The target was a putative gamma-glutamylcyclotransferase from bacteria.

Target sequence: MERLFVYGTLAPGRSNHYVLEDISGNWEAATLTAYMLDEGWGLEQGFPGIVPSDEGKEVRGSVFSSDHLSEYWSMIDEFEGSDYQRVLVQVRIESDEVIEAYVYALAT

Starting nanobody, numbered sequentially along its chain: QLQLVESGGGLVQAGGSLRLSCTASGSVDIMGWFRQGPGKEREFVAVILVRTGRTNYVDSVKGRFTISRDNAKNTLYLQMNSLKSEDTAVYYCAAIQLISRRYYWYWGKGTRVTVSS

Modelled complex:
């Protein structure tokens, strides 16, 4: 079981959700904490560069949980592009439980 | 534990200049400056990616502030020109290490900048 936190267009009902649509799994609302290092950090519309942190702002999104994500990481990484990289973060789900998930954050 | 040591703050007249410095005790992946003005939350000012040299700034400082780094000295700089009263704040050096797919943040103690009119 691996998890992906999304806060942009990959989420259900959003314009790029088709990227994840064929992967069997479950969605639930979640939040993480991050700094936004300016909305114009080499990004296209609607994709600010976040850097996860314990002291930043709350970012609302959704967690996708699936046993099949390991099979698709290369495809999702290619979709997100070289400005982002997958990093592990703690996210808070609606039950107030803290779980581990990947998020695409500003690439180093 | 990574240490960040800032210097260069002070009192300056509006329109003046200051240069802040921050030395890191070890290897880092991202460095930047944040500031906290009176009664305000800490805000992003400028960032530099260590490997590529890519930089970015909050809009209010673009064209006035320049972030740079001396890799040999492991030292970050912020050149602040055309200072305004709204630039009055405690300026914090920040650094980020990426270790095992996790970001670890480190903060300096801050250096005070006061811009008088």
């Amino acid at each position: 079981m691996e998890r992906l936190f999304v806060y942009g267009t990959l989420a259900p009902g959003r314009s790029n959700h088709y990227v994840l649509e064929d992967i069997s799994g479950n969605w639930e609302a979640a939040t993480l904490t991050a700094y936004m290092l300016d909305e114009g950090w080499g990004l296209e519309q609607g994709f600010p560069g976040i850097v996860p942190s314990d002291e930043g702002k709350e970012v609302r999104g959704s967690v996708f949980s699936s046993d099949h994500l390991s099979e698709y990481w290369s495809m999702i990484d290619e979709f997100e592009g070289s400005d982002y990289q997958r990093v592990l973060v703690q996210v808070r789900i609606e039950s107030d439980e803290v779980i581990e998930a990947y998020v695409y954050a500003l690439a180093t | 534990q990574l240490q960040l040591v800032e210097s260069g703050g002070g009192l300056v007249q509006a329109g003046g200049s200051l240069r802040l410095s921050c030395t890191a005790s070890g290897s880092v992946d991202i460095m930047g400056w944040f500031r906290q003005g009176p009664g305000k939350e800490r805000e992003f000012v400028a960032v530099i990616l260590v490997r590529t040299g890519r930089t970015n700034y909050v809009d209010s400082v673009k064209g006035r502030f320049t972030i740079s780094r001396d890799n040999a000295k492991n030292t970050l700089y912020l050149q602040m020109n055309s200072l305004k009263s709204e630039d009055t704040a405690v300026y914090y050096c920040a650094a980020i290490q990426l270790i095992s797919r996790r970001y670890y943040w480190y903060w300096g103690k801050g250096t005070r900048v006061t811009v008088s009119s």

Every structure and outcome here reflects a computed view of the interface rather than a laboratory measurement.

The first variant put phenylalanine in place of binder Tyr103, which lay against target Val51, Pro52 and Val87 and hydrogen-bonded to Gln85 and the Leu106 backbone. With this substitution, predicted affinity rose sharply over the start. The new ring kept the nonpolar contacts and added target Thr108, suggesting that the hydroxyl had cost more to bury than its hydrogen bonds repaid. This variant became the reference, the best design so far and the basis for further substitutions.

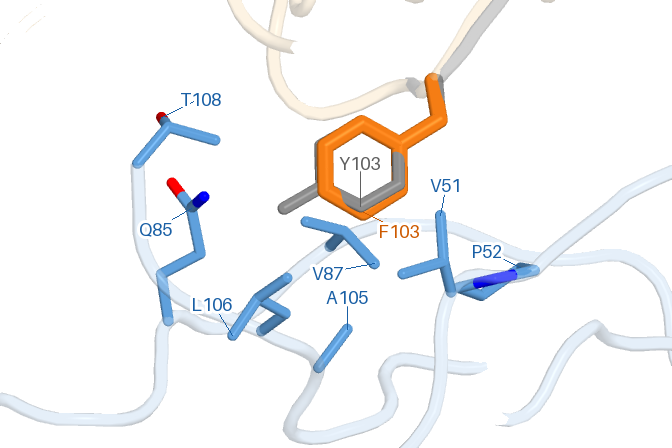
Phenylalanine (orange) in place of binder Tyr103 (gray), with target residues including Val51, Pro52, Gln85 and Val87 in blue. Here and below, any dashes link polar atoms that lie close in one sampled model; only those that persist from model to model count as bonds in the text.

Valine in place of binder Leu49 came with serine in place of Arg54. The leucine had grazed target Leu106 and Ala107, while the arginine formed a salt bridge with target Asp83. The modelled interface was plausibly far less stable. No reliable pose emerged, and although the lost charge pair may have mattered, the two effects could not be separated.

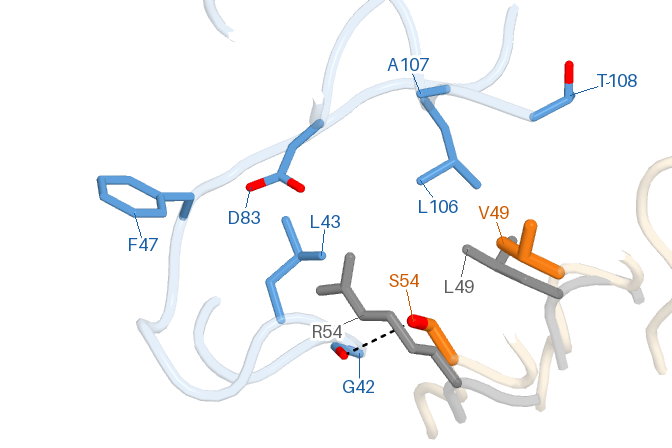
Valine and serine in place of binder Leu49 and Arg54, with target Asp83, Leu106 and Ala107.

Phenylalanine was tried in place of binder Arg101, which touched target Tyr102, paired backbone to backbone with Leu88, and hydrogen-bonded to the Arg86 backbone despite their like charges. The prediction suggested much poorer binding. The binder could not be placed with confidence, perhaps because a phenyl ring cannot donate hydrogen bonds as arginine does.

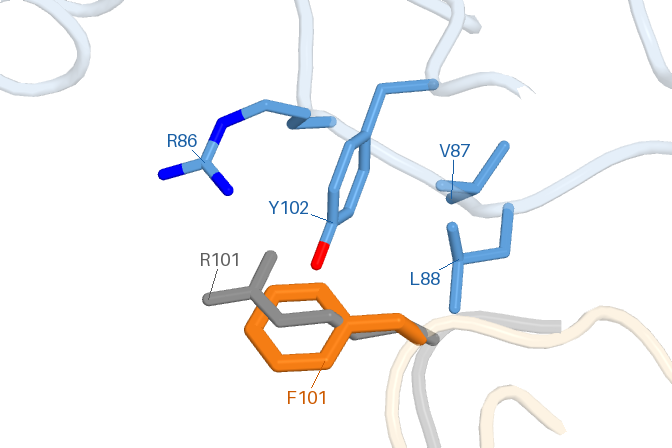
Phenylalanine in place of binder Arg101, with target Arg86, Leu88 and Tyr102.

Next came arginine in place of binder Val47, which rested on target Leu37. Compared with the reference, this variant was predicted to bind better. Arginine kept that contact, hydrogen-bonded to the target's Leu37 backbone, touched Leu106 and formed a salt bridge with Asp38. Elsewhere, binder Ile96 met target Val51, and binder Trp107 gained a hydrogen bond to target Glu55. A long aliphatic stem with a charged tip probably suited this pairing of leucine and aspartate, and the variant became the reference.

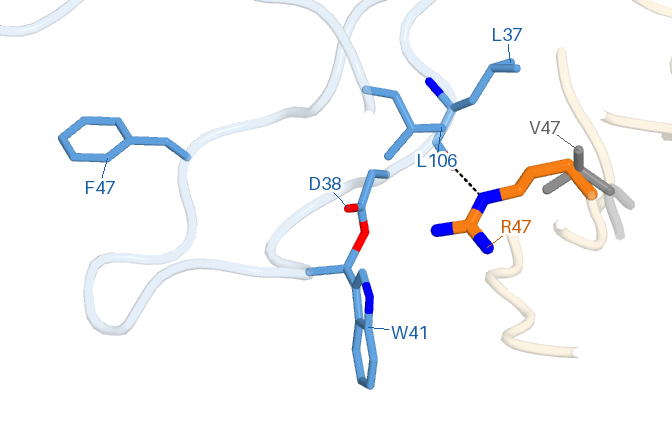
Arginine in place of binder Val47, with target Leu37, Asp38 and Leu106.

Tryptophan in place of binder Arg54 was paired with glutamate in place of Arg102. The arginines had formed salt bridges with target Asp83 and Glu100, respectively, and the latter also leaned on target Leu88. The predicted interaction suffered badly, with no dependable pose. Both charge pairs were removed and an acid was introduced near another acid, any of which could have contributed.

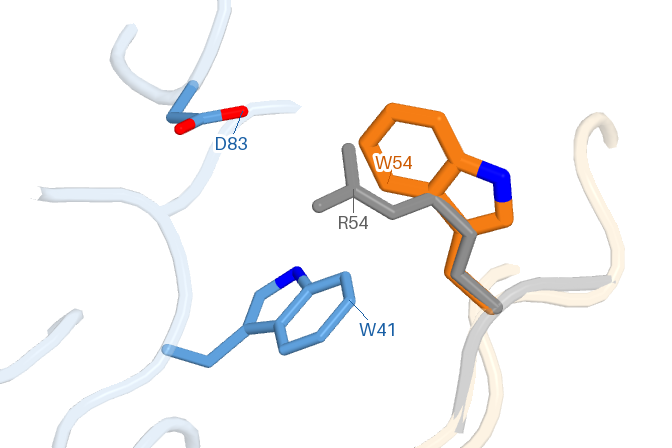
Tryptophan in place of binder Arg54, overlaid on the earlier pose, with target Trp41 and Asp83.

Tyrosine went in place of binder Arg51, a hydrogen-bond partner of the target's Thr108 backbone. The variant showed greatly reduced binding in the prediction, and its position was uncertain. Because that threonine ended the target chain shown, a flexible, positive side chain may have suited the terminus better than a neutral ring.

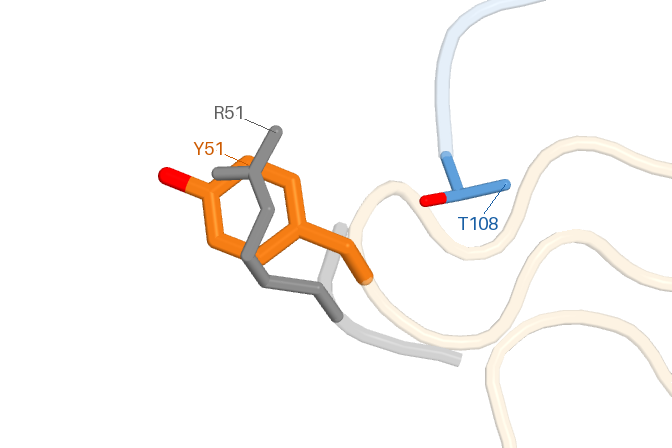
Tyrosine in place of binder Arg51, with target Thr108.

Another variant had alanine in place of binder Val28 and glutamate in place of Ser100, neither of which had touched the target consistently. With these substitutions, predicted affinity rose. The new residues made no lasting contact either, so the contacts did not explain the gain. Both were carried into the reference.

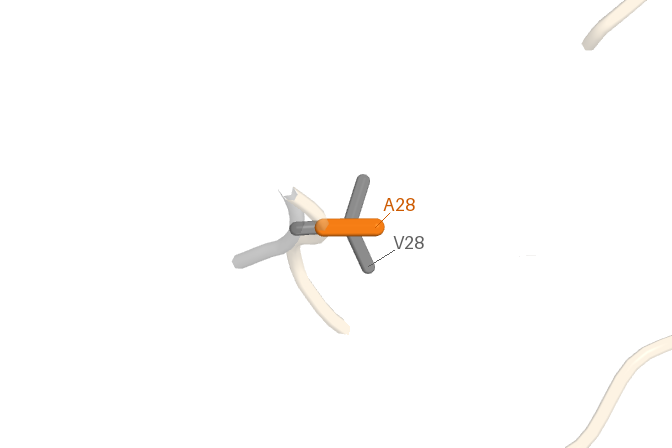
Alanine in place of binder Val28, with no target residue near enough to draw.

Aspartate was put in place of binder Leu49, which only brushed target Leu106 and Ala107. The computed interface was plausibly much less stable, and no clear pose was found. Even where contact was light, a charge beside nonpolar residues probably paid a price for shedding water.

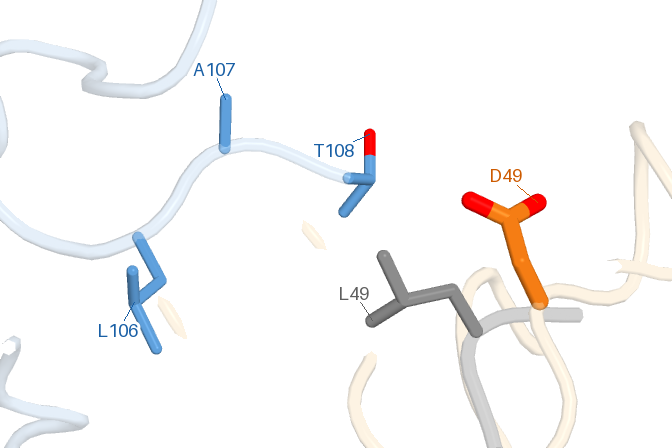
Aspartate in place of binder Leu49, with target Leu106, Ala107 and Thr108.

Valine in place of binder Arg47 was combined with glycine in place of Arg101. The first arginine had engaged target Leu37 and Asp38, the second the backbone of target Arg86 and Leu88. Modelling suggested far poorer binding. Valine merely touched target Leu37, and glycine kept only the backbone bond to target Leu88. Binder Trp107 lost its bond to target Glu55, though binder Leu49 settled against target Leu106. Polar losses at both substituted sites likely contributed.

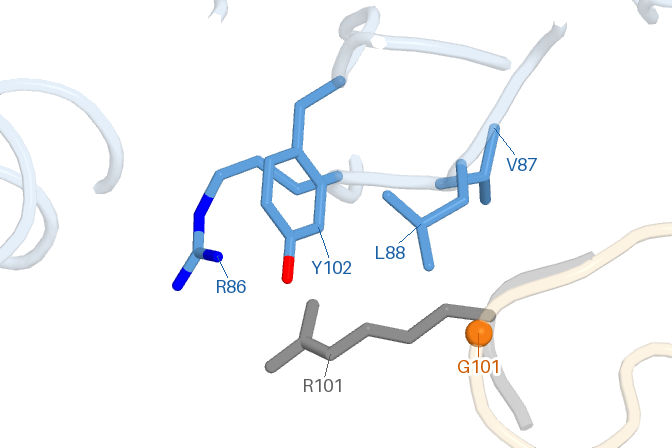
Glycine in place of binder Arg101, with target Arg86, Leu88 and Tyr102.

Tyrosine in place of binder Asp29, which lay against target Thr108, accompanied glutamate in place of binder Arg101, the partner of target Arg86 and Leu88. Next to the reference, the variant was expected to bind far worse. It had no trustworthy pose. Glutamate offered a charge opposite to target Arg86 but no side-chain donor for its backbone, a possible cause that could not be separated from the tyrosine's effect.

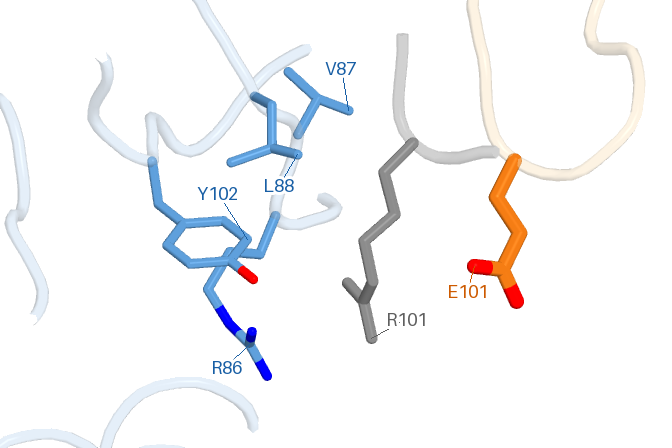
Glutamate in place of binder Arg101, overlaid on the earlier pose, with target Arg86 and Leu88.

Leucine was tried in place of binder Phe103, whose ring sat among target Val51, Pro52, Val87 and Thr108. The modelled interaction suffered greatly. Of those partners, leucine kept only Pro52 and Val87, although binder Arg101 regained contact with target Tyr102. The site apparently needed the reach of a ring as well as nonpolar character.

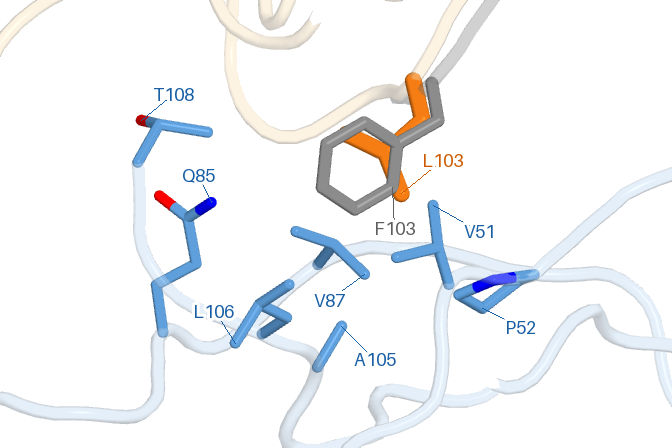
Leucine in place of binder Phe103, with target Val51, Pro52, Val87 and Thr108.

Threonine in place of binder Asp29 came with tyrosine in place of Arg101, again changing the residues that met target Thr108 and the Arg86 strand. The variant showed sharply reduced predicted binding and could not be positioned reliably. This fitted a need for arginine at binder position 101, without isolating it.

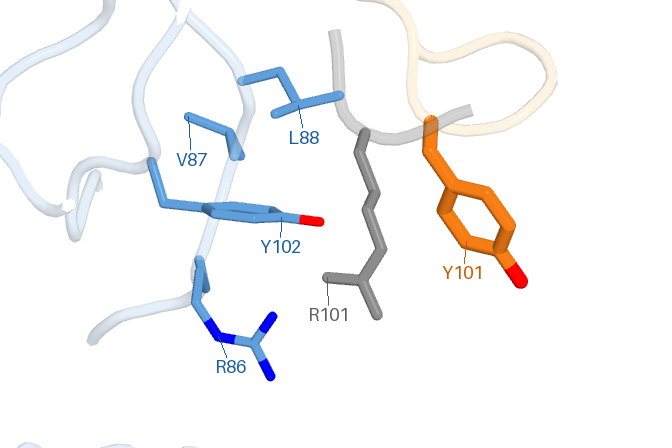
Tyrosine in place of binder Arg101, overlaid on the earlier pose, with target Arg86 and Leu88.

Phenylalanine went in place of binder Trp105, which pressed against target Tyr35, Val51 and Ser53 and hydrogen-bonded to the Pro52 backbone. Predicted affinity fell steeply. The smaller ring kept the packing but lost the hydrogen bond, while binder Arg42 lost its salt bridge to target Glu55 and binder Phe103 left target Thr108. The indole NH probably helped hold the surrounding interface in register.

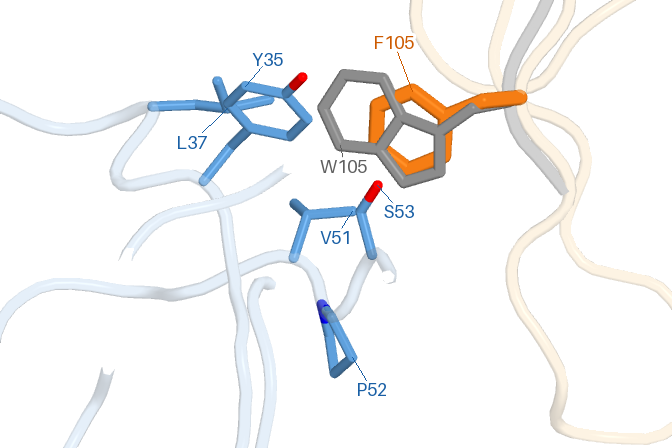
Phenylalanine in place of binder Trp105, with target Tyr35, Val51, Pro52 and Ser53.

Valine in place of binder Arg47, the partner of target Leu37 and Asp38, was then tested alone. The modelled interface was plausibly less stable. Packing against target Leu37 remained, but the backbone hydrogen bond and salt bridge vanished, as did the bond from binder Trp107 to target Glu55. The drop was milder than when glycine also replaced binder Arg101, implying that both arginines contributed.

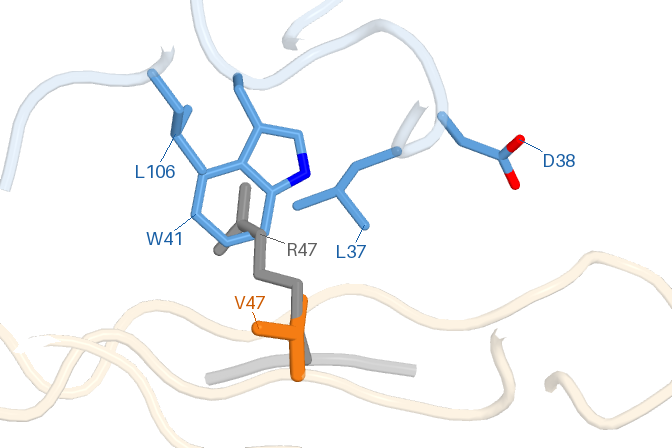
Valine in place of binder Arg47, with target Leu37 and Asp38.

Glycine was put in place of binder Asn56, which hydrogen-bonded to the target's Leu37 backbone. The calculation suggested essentially unchanged binding, and the reference was kept. Glycine only skimmed that leucine; the bond may have been dispensable because binder Arg47 held the same residue's backbone.

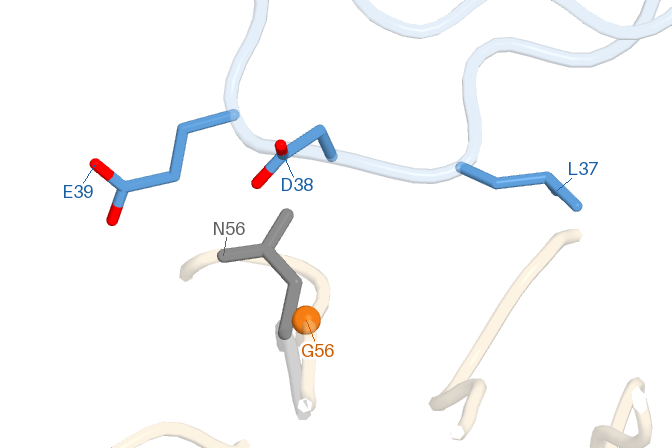
Glycine in place of binder Asn56, with target Leu37, Asp38 and Glu39.

Tyrosine in place of binder Phe103 was joined by glycine in place of Trp105. Both original rings had engaged target Val51 and Pro52. Against the reference, this variant was predicted to bind much worse, with no settled pose. Restoring the hydroxyl while deleting the indole likely disturbed their shared patch, though each one's part was unknown.

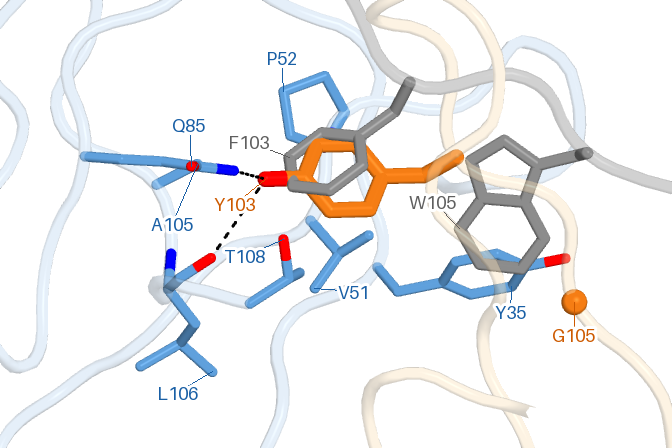
Tyrosine and glycine in place of binder Phe103 and Trp105, with target Tyr35, Val51 and Pro52.

Phenylalanine in place of binder Leu98 came with tryptophan in place of Arg101. The leucine had lightly touched target Gln85, Val87 and Thr108, and the arginine had bonded to the backbone of target Arg86 and Leu88. The computed interaction suffered severely, leaving the pose unresolved. Added bulk, the missing arginine or both could have been responsible.

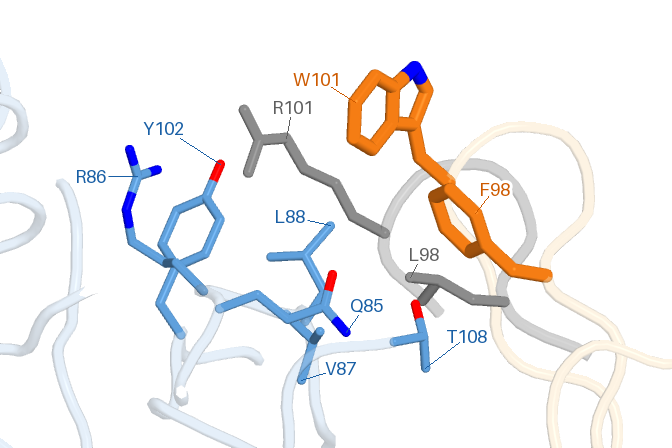
Phenylalanine and tryptophan in place of binder Leu98 and Arg101, overlaid on the earlier pose, with target Gln85, Arg86, Val87 and Leu88.

The best design overall, predicted to bind far better than the start, carried Ala28, Arg47, Glu100 and Phe103: QLQLVESGGGLVQAGGSLRLSCTASGSADIMGWFRQGPGKEREFVARILVRTGRTNYVDSVKGRFTISRDNAKNTLYLQMNSLKSEDTAVYYCAAIQLIERRFYWYWGKGTRVTVSS

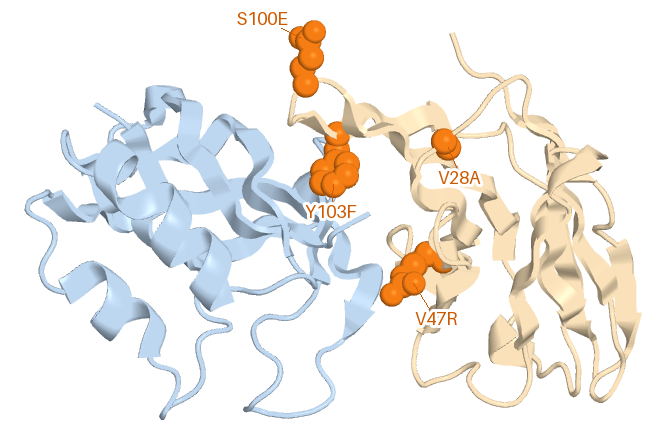
The final complex, with the target pale blue, the binder pale orange and side chains differing from the start as orange spheres.

The predictions favored an aromatic core against the target's Tyr35, Val51, Pro52 and Val87: phenylalanine rather than tyrosine or leucine at binder position 103, and tryptophan, with its hydrogen-bond donor, at 105. Around it they favored binder arginines at 47 for target Leu37 and Asp38, at 51 for the target's Thr108 backbone, and at 101 for the target's Arg86 backbone. Support for binder Arg54 and Arg102 came only from paired substitutions, while Asn56 appeared dispensable. The predictions argued against aspartate at binder position 49, aromatic rings at 51 or 101, and smaller side chains at 103 or 105.